User: What is the target, and where does the binder sit on it?

Expert: It is a transcriptional repressor from Mycobacteriales, or possibly one domain of it. The site combines a hydrophobic helix face, an exposed strand edge and nearby loops carrying charged residues.

User: The binder is an 88-residue minibinder, and these are the sequences.

Target: MARADHDLHPEPAGQRYARQLLRGHGLRCTVPRLVVLSALESARDRGHLTVAQIRDEVSAAGHEVDLTTVYRTVSTLVDATVLHALVVDERVASYGLTDTPHHHAVCTGCGAIDEVPAADLSAALAAARSGSRFALPDTAGLTLHGLCPTCQRA

Starting design: SEYEPFIELIEAVLKFEGYKGPKFKVKKKRKKKDYEIVELVDENGMPMTLVNTKEAMVIHTRYGNTLIKAIMNKYGIEVFFYPLKESQ

Folding the sequences together gives this model.
């Protein structure tokens, strides 16, 4: 019989989510992975976070990790397709959860980030990823850069 | 070839953004020592240039009053829309 996955104490919903996500990807539930994923789940409404923002969220939740540990943790989670990287100006700028497929629009005027539910592009994106010599993960999204409505009015 | 699906993705992105049916066809290919340049044109004569290097595939094109740059590399796929400011 499989053992129950809960313990004697209630755990915060974010840590339960993080454990389930890690186990679903065959990853050990280390403290850095749990606190980073919990921080990203708590900040889901804000979208993607930089490494510094993740560290700040982890600190606000009462845990201490340095930036190097956060970098290593998010890199491992991206490699395992638990997180995806938002690429801006040919560099990784921030990280977000991959539990739903989505595309991003980034405002070139103010930096605002929005999610674009573009089902029409999914097949073409999948074909571009599978035909690429780059090792793009199945969860790699498409980032569109343009002016948001507010910046268009400026 | 490896760049054709990327061209087709950009055609789909342009259609998604409201541009009517662009279909780009290869006009000329140039092979250099470290990269390949592919020049394309659509049915209206609008140009596209794809540069295929070891590190990235980069597309430049113009559609209407918008300059478009697209990049595929090991980090992902980005498309940039640089609208020209219209006169009042």
């Amino acid at each position: 019989m499989a053992r129950a996955d809960h313990d004697l104490h209630p755990e915060p919903a974010g840590q339960r989510y993080a454990r389930q996500l890690l186990r679903g990807h065959g990853l050990r539930c280390t403290v850095p992975r749990l606190v980073v994923l919990s921080a990203l789940e708590s900040a889901r409404d804000r979208g993607h976070l930089t490494v510094a923002q993740i560290r700040d969220e982890v600190s606000a939740a009462g845990h201490e990790v340095d930036l190097t540990t956060v970098y290593r943790t998010v890199s491992t989670l991206v490699d395992a397709t638990v997180l995806h990287a938002l690429v801006v100006d040919e560099r990784v700028a921030s990280y977000g959860l991959t539990d739903t497929p989505h595309h991003h629009a980034v405002c070139t005027g103010c930096g605002a980030i929005d999610e674009v539910p573009a089902a029409d592009l999914s097949a073409a994106l999948a074909a571009a990823r599978s035909g690429s010599r780059f090792a793009l993960p199945d969860t790699a999204g498409l980032t569109l850069h343009g002016l948001c409505p507010t910046c268009q009015r400026a | 070839s490896e760049y054709e699906p990327f061209i087709e993705l950009i055609e789909a992105v342009l259609k998604f953004e409201g541009y009517k049916g662009p279909k780009f066809k290869v006009k000329k290919k140039r092979k250099k020592k470290d990269y390949e340049i592919v020049e394309l044109v659509d049915e209206n004569g609008m140009p596209m240039t794809l540069v295929n290097t070891k590190e990235a595939m980069v597309i430049h094109t113009r559609y209407g009053n918008t300059l478009i740059k697209a990049i595929m590399n090991k980090y992902g796929i980005e498309v940039f829309f640089y609208p020209l400011k219209e006169s009042q």

How do they meet?

Expert: All structures and binding outcomes here come from computation, not measurement. The binder's first helix lays Leu9, Val13 and Phe16 against the target surface around Leu121 and Leu125. Binder residues 77 to 81 form a strand that pairs with target Thr143 and His145, while binder Glu2 makes a salt bridge to target Arg133.

User: Does a design with binder edits Phe16Leu and Lys74His lose affinity for the target?

Expert: Yes, it is predicted to bind less well, so the start remains the running best. Phe16 rests against target Val116, Ala118 and Leu121, while Lys74 only grazes the target. The smaller leucine may cover that patch poorly, but the variant has no reliable pose, and either edit could be responsible.

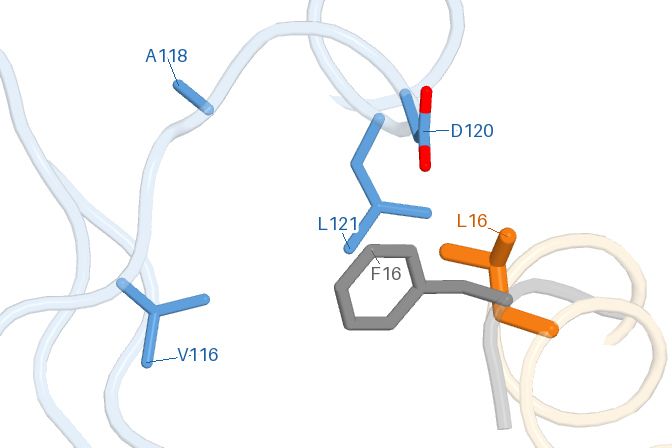
Phe16Leu near target Val116, Ala118 and Leu121, with the old side chain gray, the new one orange and target residues blue. Dashes in these pictures mark polar contacts in a single prediction; a bond that most other predictions lack is treated as absent in the text.

User: Can you tell me whether Ala56Arg with Phe80Tyr improves or worsens binding?

Expert: It improves predicted binding, and this becomes the running best. Ala56 hardly reaches the target, whereas arginine forms a salt bridge with target Glu90. Tyr80 keeps the ring contact with target His145, and its hydroxyl allows hydrogen bonding to target Asp89. Binder Lys54 and Asn73 also gain hydrogen bonds. Both edits suit an acidic loop, though their shares cannot be separated.

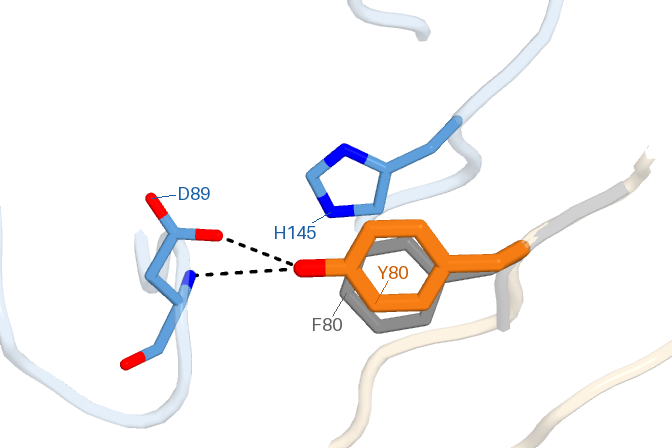
Phe80Tyr beside target Asp89 and His145.

User: Does adding Phe16Lys, Glu78Arg and Tyr80Phe retain, exceed or fall short of the running best's binding?

Expert: It falls far short in the prediction, with no dependable pose. Binder Glu78 hydrogen-bonds to target His145 and the backbone of Asp89 and Glu90, an arrangement that a long, positive arginine probably cannot reproduce. Lys16 also brings charge to a hydrophobic patch, and Phe80 lacks the hydroxyl that reaches Asp89.

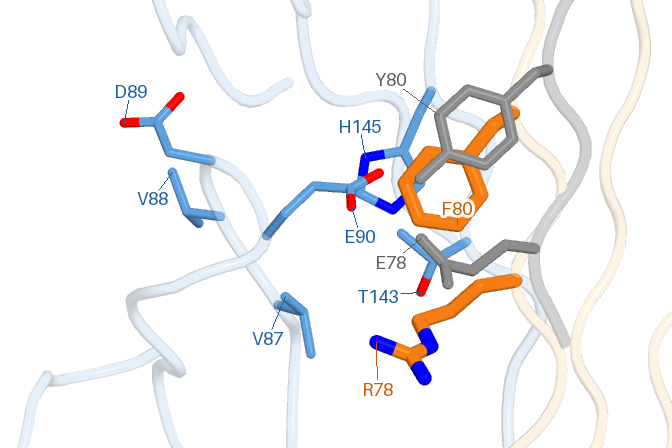
Glu78Arg and Tyr80Phe near target Asp89, Glu90 and His145.

User: Does the Lys54Leu and Asn73Lys design lose affinity?

Expert: Yes, a large loss is predicted, and its placement is uncertain. Binder Lys54 bonds through its backbone to target Arg133, which leucine could in principle also do. Binder Asn73 hydrogen-bonds to the backbone of target Glu90, and lysine may be too long to replace it. Neither edit is isolated.

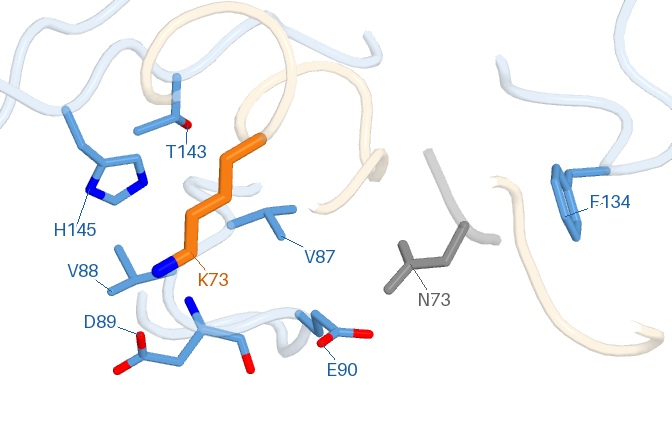
Asn73Lys near target Asp89, Glu90 and Phe134, with the variant laid onto the earlier design's pose.

User: Do Ala12Ser, Tyr75Ser and Tyr80Met together improve or worsen binding?

Expert: They worsen predicted binding sharply, leaving no trustworthy pose. Binder Tyr75 lies against target Val87, Arg91 and Val92, a surface serine is probably too small to cover. Met80 gives up both the ring against target His145 and the hydroxyl for Asp89. Binder Ala12 has little contact to lose.

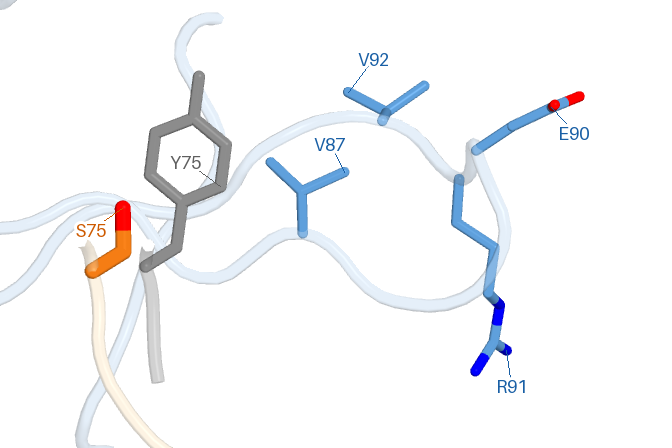
Tyr75Ser beside target Val87, Arg91 and Val92.

User: How does a design with Leu9Ile, Ala12Tyr and Arg56Glu compare with the running best?

Expert: Its modelled binding falls well below it. Ile9 keeps leucine's contacts, and Tyr12 adds packing against target Leu121 and Ala124, although binder Val13 loses Leu121. Glu56 gives up the salt bridge to target Glu90, and binder Ile71 loses that residue too. Placing a negative charge near an acidic loop is a plausible cause, but the bulky tyrosine may contribute.

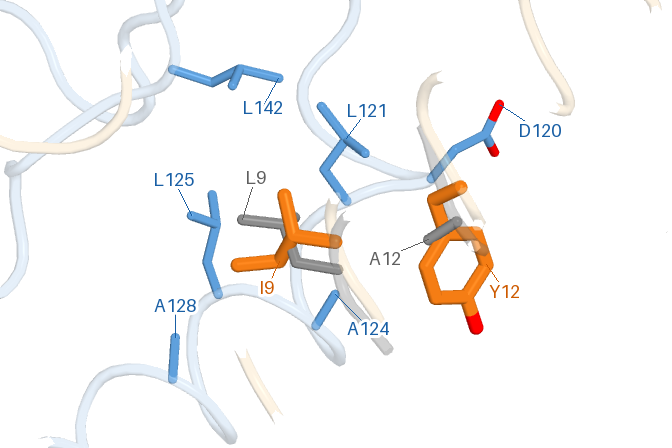
Leu9Ile and Ala12Tyr near target Leu121, Ala124, Leu125 and Ala128.

User: Is affinity lost with Asn52Ser, Arg56Asn and Tyr75Gln?

Expert: Yes, the predicted loss is large. Ser52 still hydrogen-bonds to target Arg133, but Asn56 makes no salt bridge, and Gln75 leaves the patch formed by target Val87, Arg91 and Val92. Binder Ile71 and Asn73 also let go of target Glu90. This suggests that the hold on that loop depends on several neighbors together.

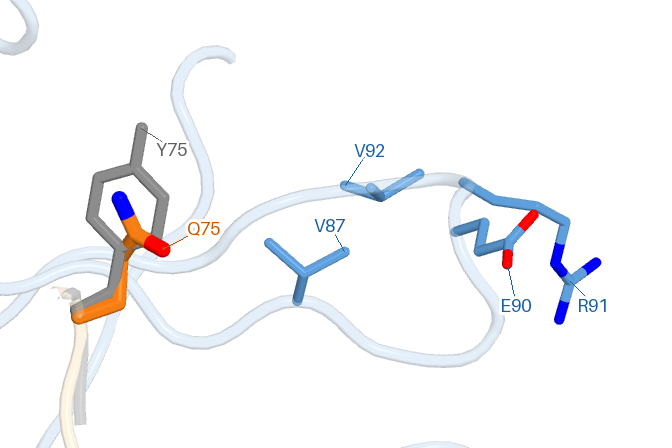
Tyr75Gln near target Val87, Glu90, Arg91 and Val92.

User: Does Glu78Trp alone improve or worsen binding?

Expert: It makes predicted binding much worse, and no convincing pose emerges. Binder Glu78 fits against target Val87 and Val88 while bonding to His145 and the loop backbone. Tryptophan is much bulkier and has no carboxylate to accept hydrogen bonds, so it probably suits neither the space nor its polar groups.

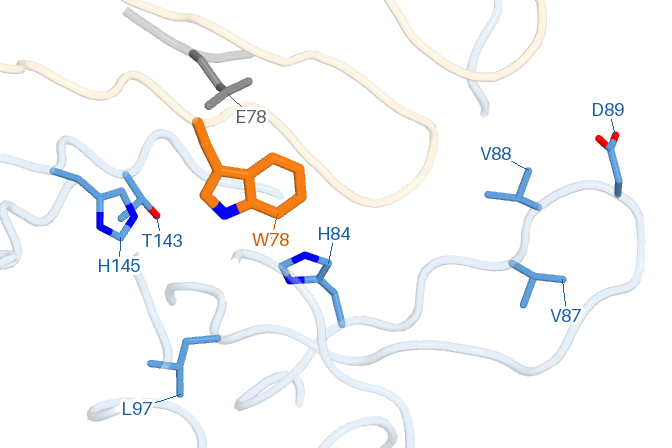
Glu78Trp among target Val87, Val88, Asp89 and His145.

User: Does Leu9Ile by itself retain, exceed or fall short of the running best's binding?

Expert: It retains about the same predicted binding and is not carried forward. Like leucine, isoleucine contacts target Ala124, Leu125 and Ala128, and it also reaches Leu142. Binder Pro5 gains a contact while Val13 loses one. The earlier drop with this edit therefore more likely involves Ala12Tyr, Arg56Glu or both.

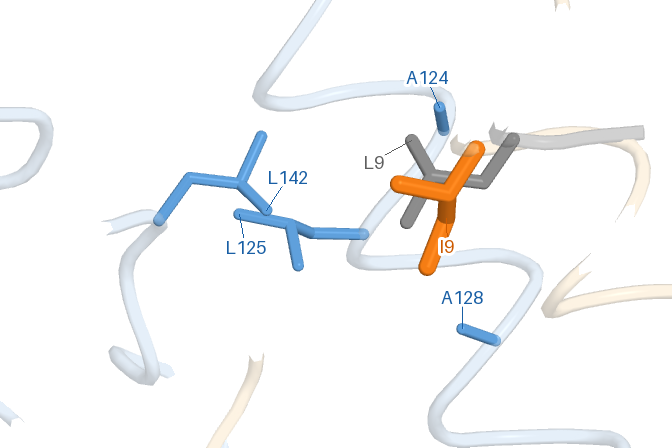
Leu9Ile beside target Ala124, Leu125, Ala128 and Leu142.

User: Does the Arg56Ile and Tyr80His design lose affinity?

Expert: Yes, it is expected to bind more weakly. Ile56 only brushes target Glu90 and cannot pair with its charge. His80 still sits against target His145 but makes no hydrogen bond to Asp89. Binder Ile77 gains a backbone bond to target Gly141, which apparently does not make up for the looser hold on the acidic loop.

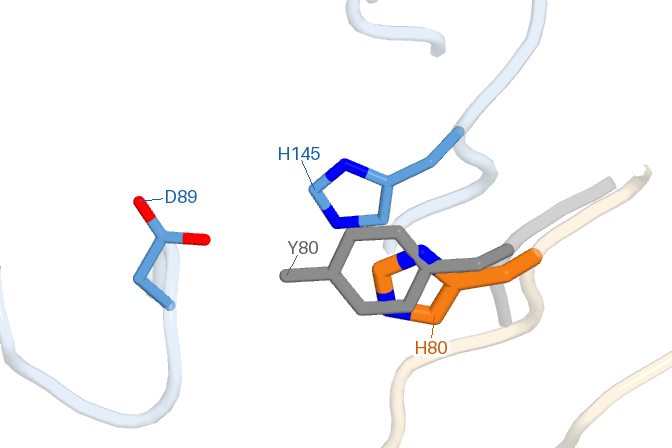
Tyr80His beside target Asp89 and His145.

User: Do Phe16Tyr, Arg30Lys and Arg62Tyr improve or worsen binding?

Expert: They improve it in the prediction, and all three enter the running best. Tyr16 keeps a ring against target Leu121, trades contact with Val116 for Ala118, and hydrogen-bonds to the backbone of Pro117. Binder positions 30 and 62 have no lasting target contact before or after. The hydroxyl is the visible explanation, but indirect effects of the other edits remain possible.

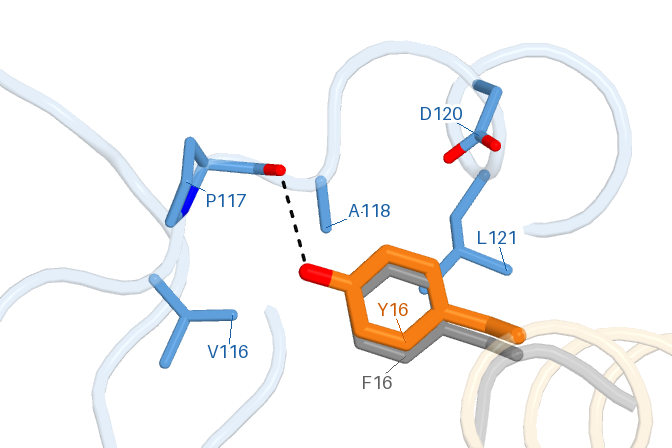
Phe16Tyr near target Pro117, Ala118 and Leu121.

User: Where does Tyr80Ile stand against the running best?

Expert: It falls short in predicted binding. Isoleucine still contacts target His145 but cannot hydrogen-bond to Asp89. This single edit shows that the tyrosine itself contributes, probably through its hydroxyl, although the flat ring may matter too.

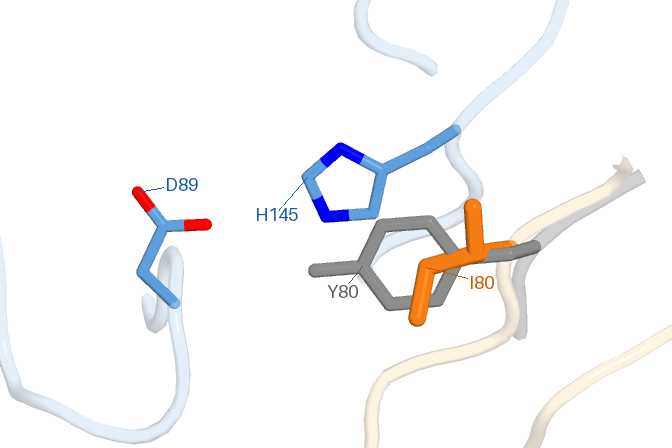
Tyr80Ile beside target Asp89 and His145.

User: Does the Glu78Ile design lose affinity?

Expert: Yes, predicted affinity drops steeply, and the pose is unreliable. Isoleucine might seem suited to target Val87 and Val88, but it cannot replace glutamate's hydrogen bonds to His145 and the backbone of Asp89 and Glu90. Since it is far smaller than tryptophan, the lost polar bonds explain both results better than bulk alone.

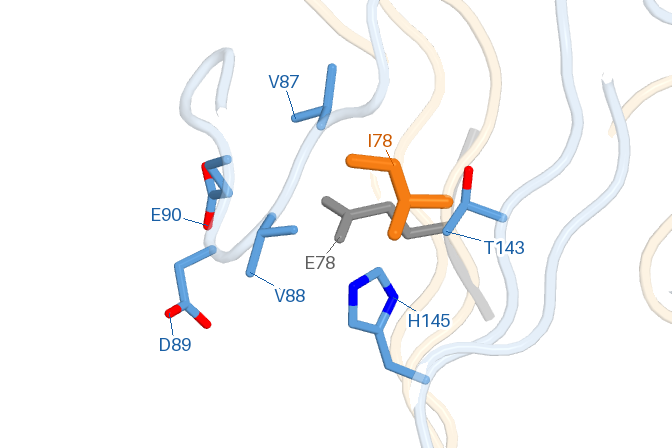
Glu78Ile near target Val87, Asp89, Glu90 and His145.

User: Is binding better or worse with Tyr16Glu, Glu78Arg and Tyr80Phe?

Expert: It is predicted to be far worse, with no settled pose. Glu16 replaces the ring against target Leu121 with a charge, and Phe80 cannot bond to target Asp89. Arg78 removes the carboxylate that bonds to the target loop. That may be enough, given the single edits there, but this combination cannot show it.

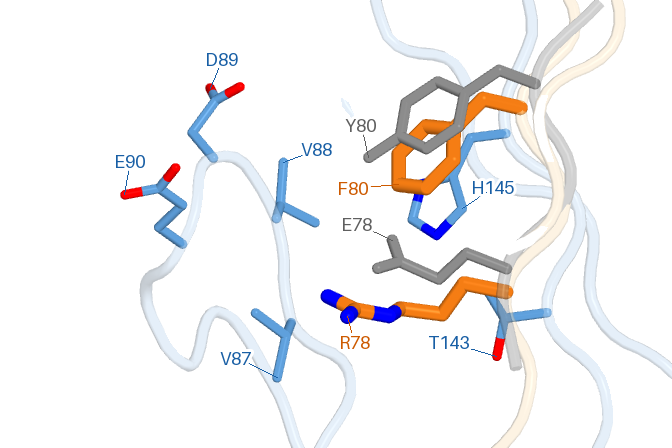
Glu78Arg and Tyr80Phe beside target Val88, Asp89, Glu90 and His145.

User: Does a design with Glu2Asp, Tyr16Leu and Lys74Tyr match, exceed or fall short of the running best?

Expert: Its computed binding falls a long way short, and it cannot be placed with confidence. Asp2 keeps its charge but has less reach toward target Arg133. Leu16 lacks the ring and hydroxyl that meet target Leu121 and Pro117, while Tyr74 adds bulk where lysine scarcely meets the target. Any of these could contribute.

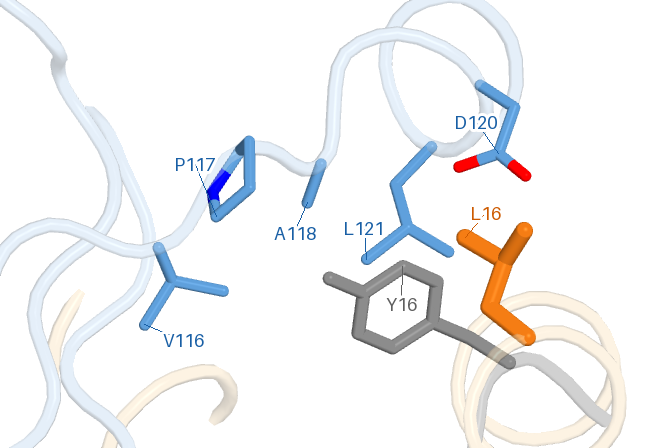
Tyr16Leu near target Pro117, Ala118 and Leu121, with the variant laid onto the earlier design's pose.

User: Does the Ile37Leu design lose affinity?

Expert: No, it gains predicted affinity and becomes the running best. Position 37 lies in the binder's second strand, and neither side chain makes a persistent target contact, so the contacts do not explain the gain.

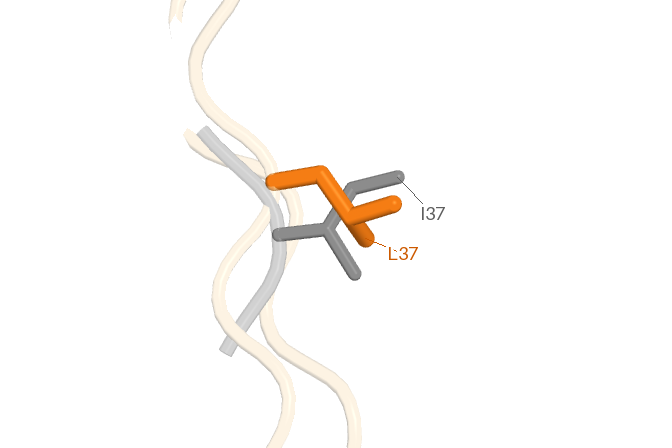
Ile37Leu, with no target residue close enough to be drawn.

User: Which design is best overall?

Expert: The one carrying Phe16Tyr, Arg30Lys, Ile37Leu, Ala56Arg, Arg62Tyr and Phe80Tyr. It is predicted to bind far better than the start, with a confidently modelled interface.

Final design: SEYEPFIELIEAVLKYEGYKGPKFKVKKKKKKKDYELVELVDENGMPMTLVNTKERMVIHTYYGNTLIKAIMNKYGIEVYFYPLKESQ

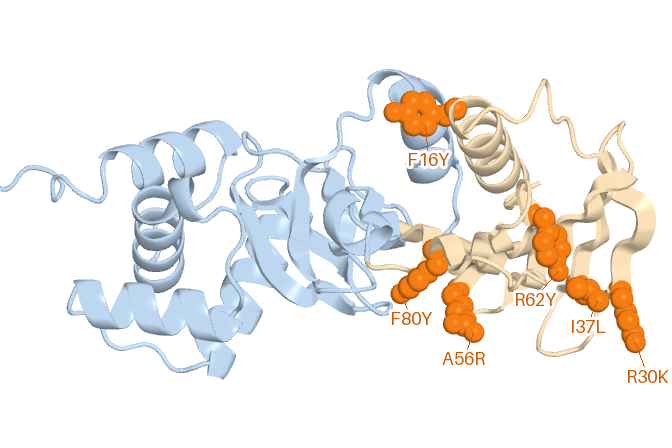
The whole final complex, with the target pale blue, the binder pale orange and side chains that differ from the start as orange spheres.

User: What does this target want from a binder?

Expert: The predictions favor a strand at binder positions 77 to 81 paired with target Thr143 and His145, alongside a well-matched hold on the target's acidic loop. Single edits support glutamate at binder position 78, bonding to the loop backbone and His145, and tyrosine at 80, reaching Asp89. Combined edits suggest arginine at 56 for target Glu90, asparagine at 73 for its backbone, and tyrosine at 75 against target Val87, Arg91 and Val92.

On the target helix, they favor hydrophobic packing, with leucine or isoleucine at binder position 9 and an aromatic ring at 16. Tyrosine serves there, though its bond to target Pro117 is absent from the final model. Binder Met72 and Ile77 cover further hydrophobic surface around target Leu136, while binder Glu2 and residues 52 to 54 engage target Arg133, but none of these is tested alone.

Above all, the predictions argue against replacing binder Glu78 with a hydrophobic residue, and they also disfavor giving up Tyr80. Less certainly, they discourage positive charge at 78, charge or leucine at 16, loss of the arginine at 56, and smaller polar side chains at 75.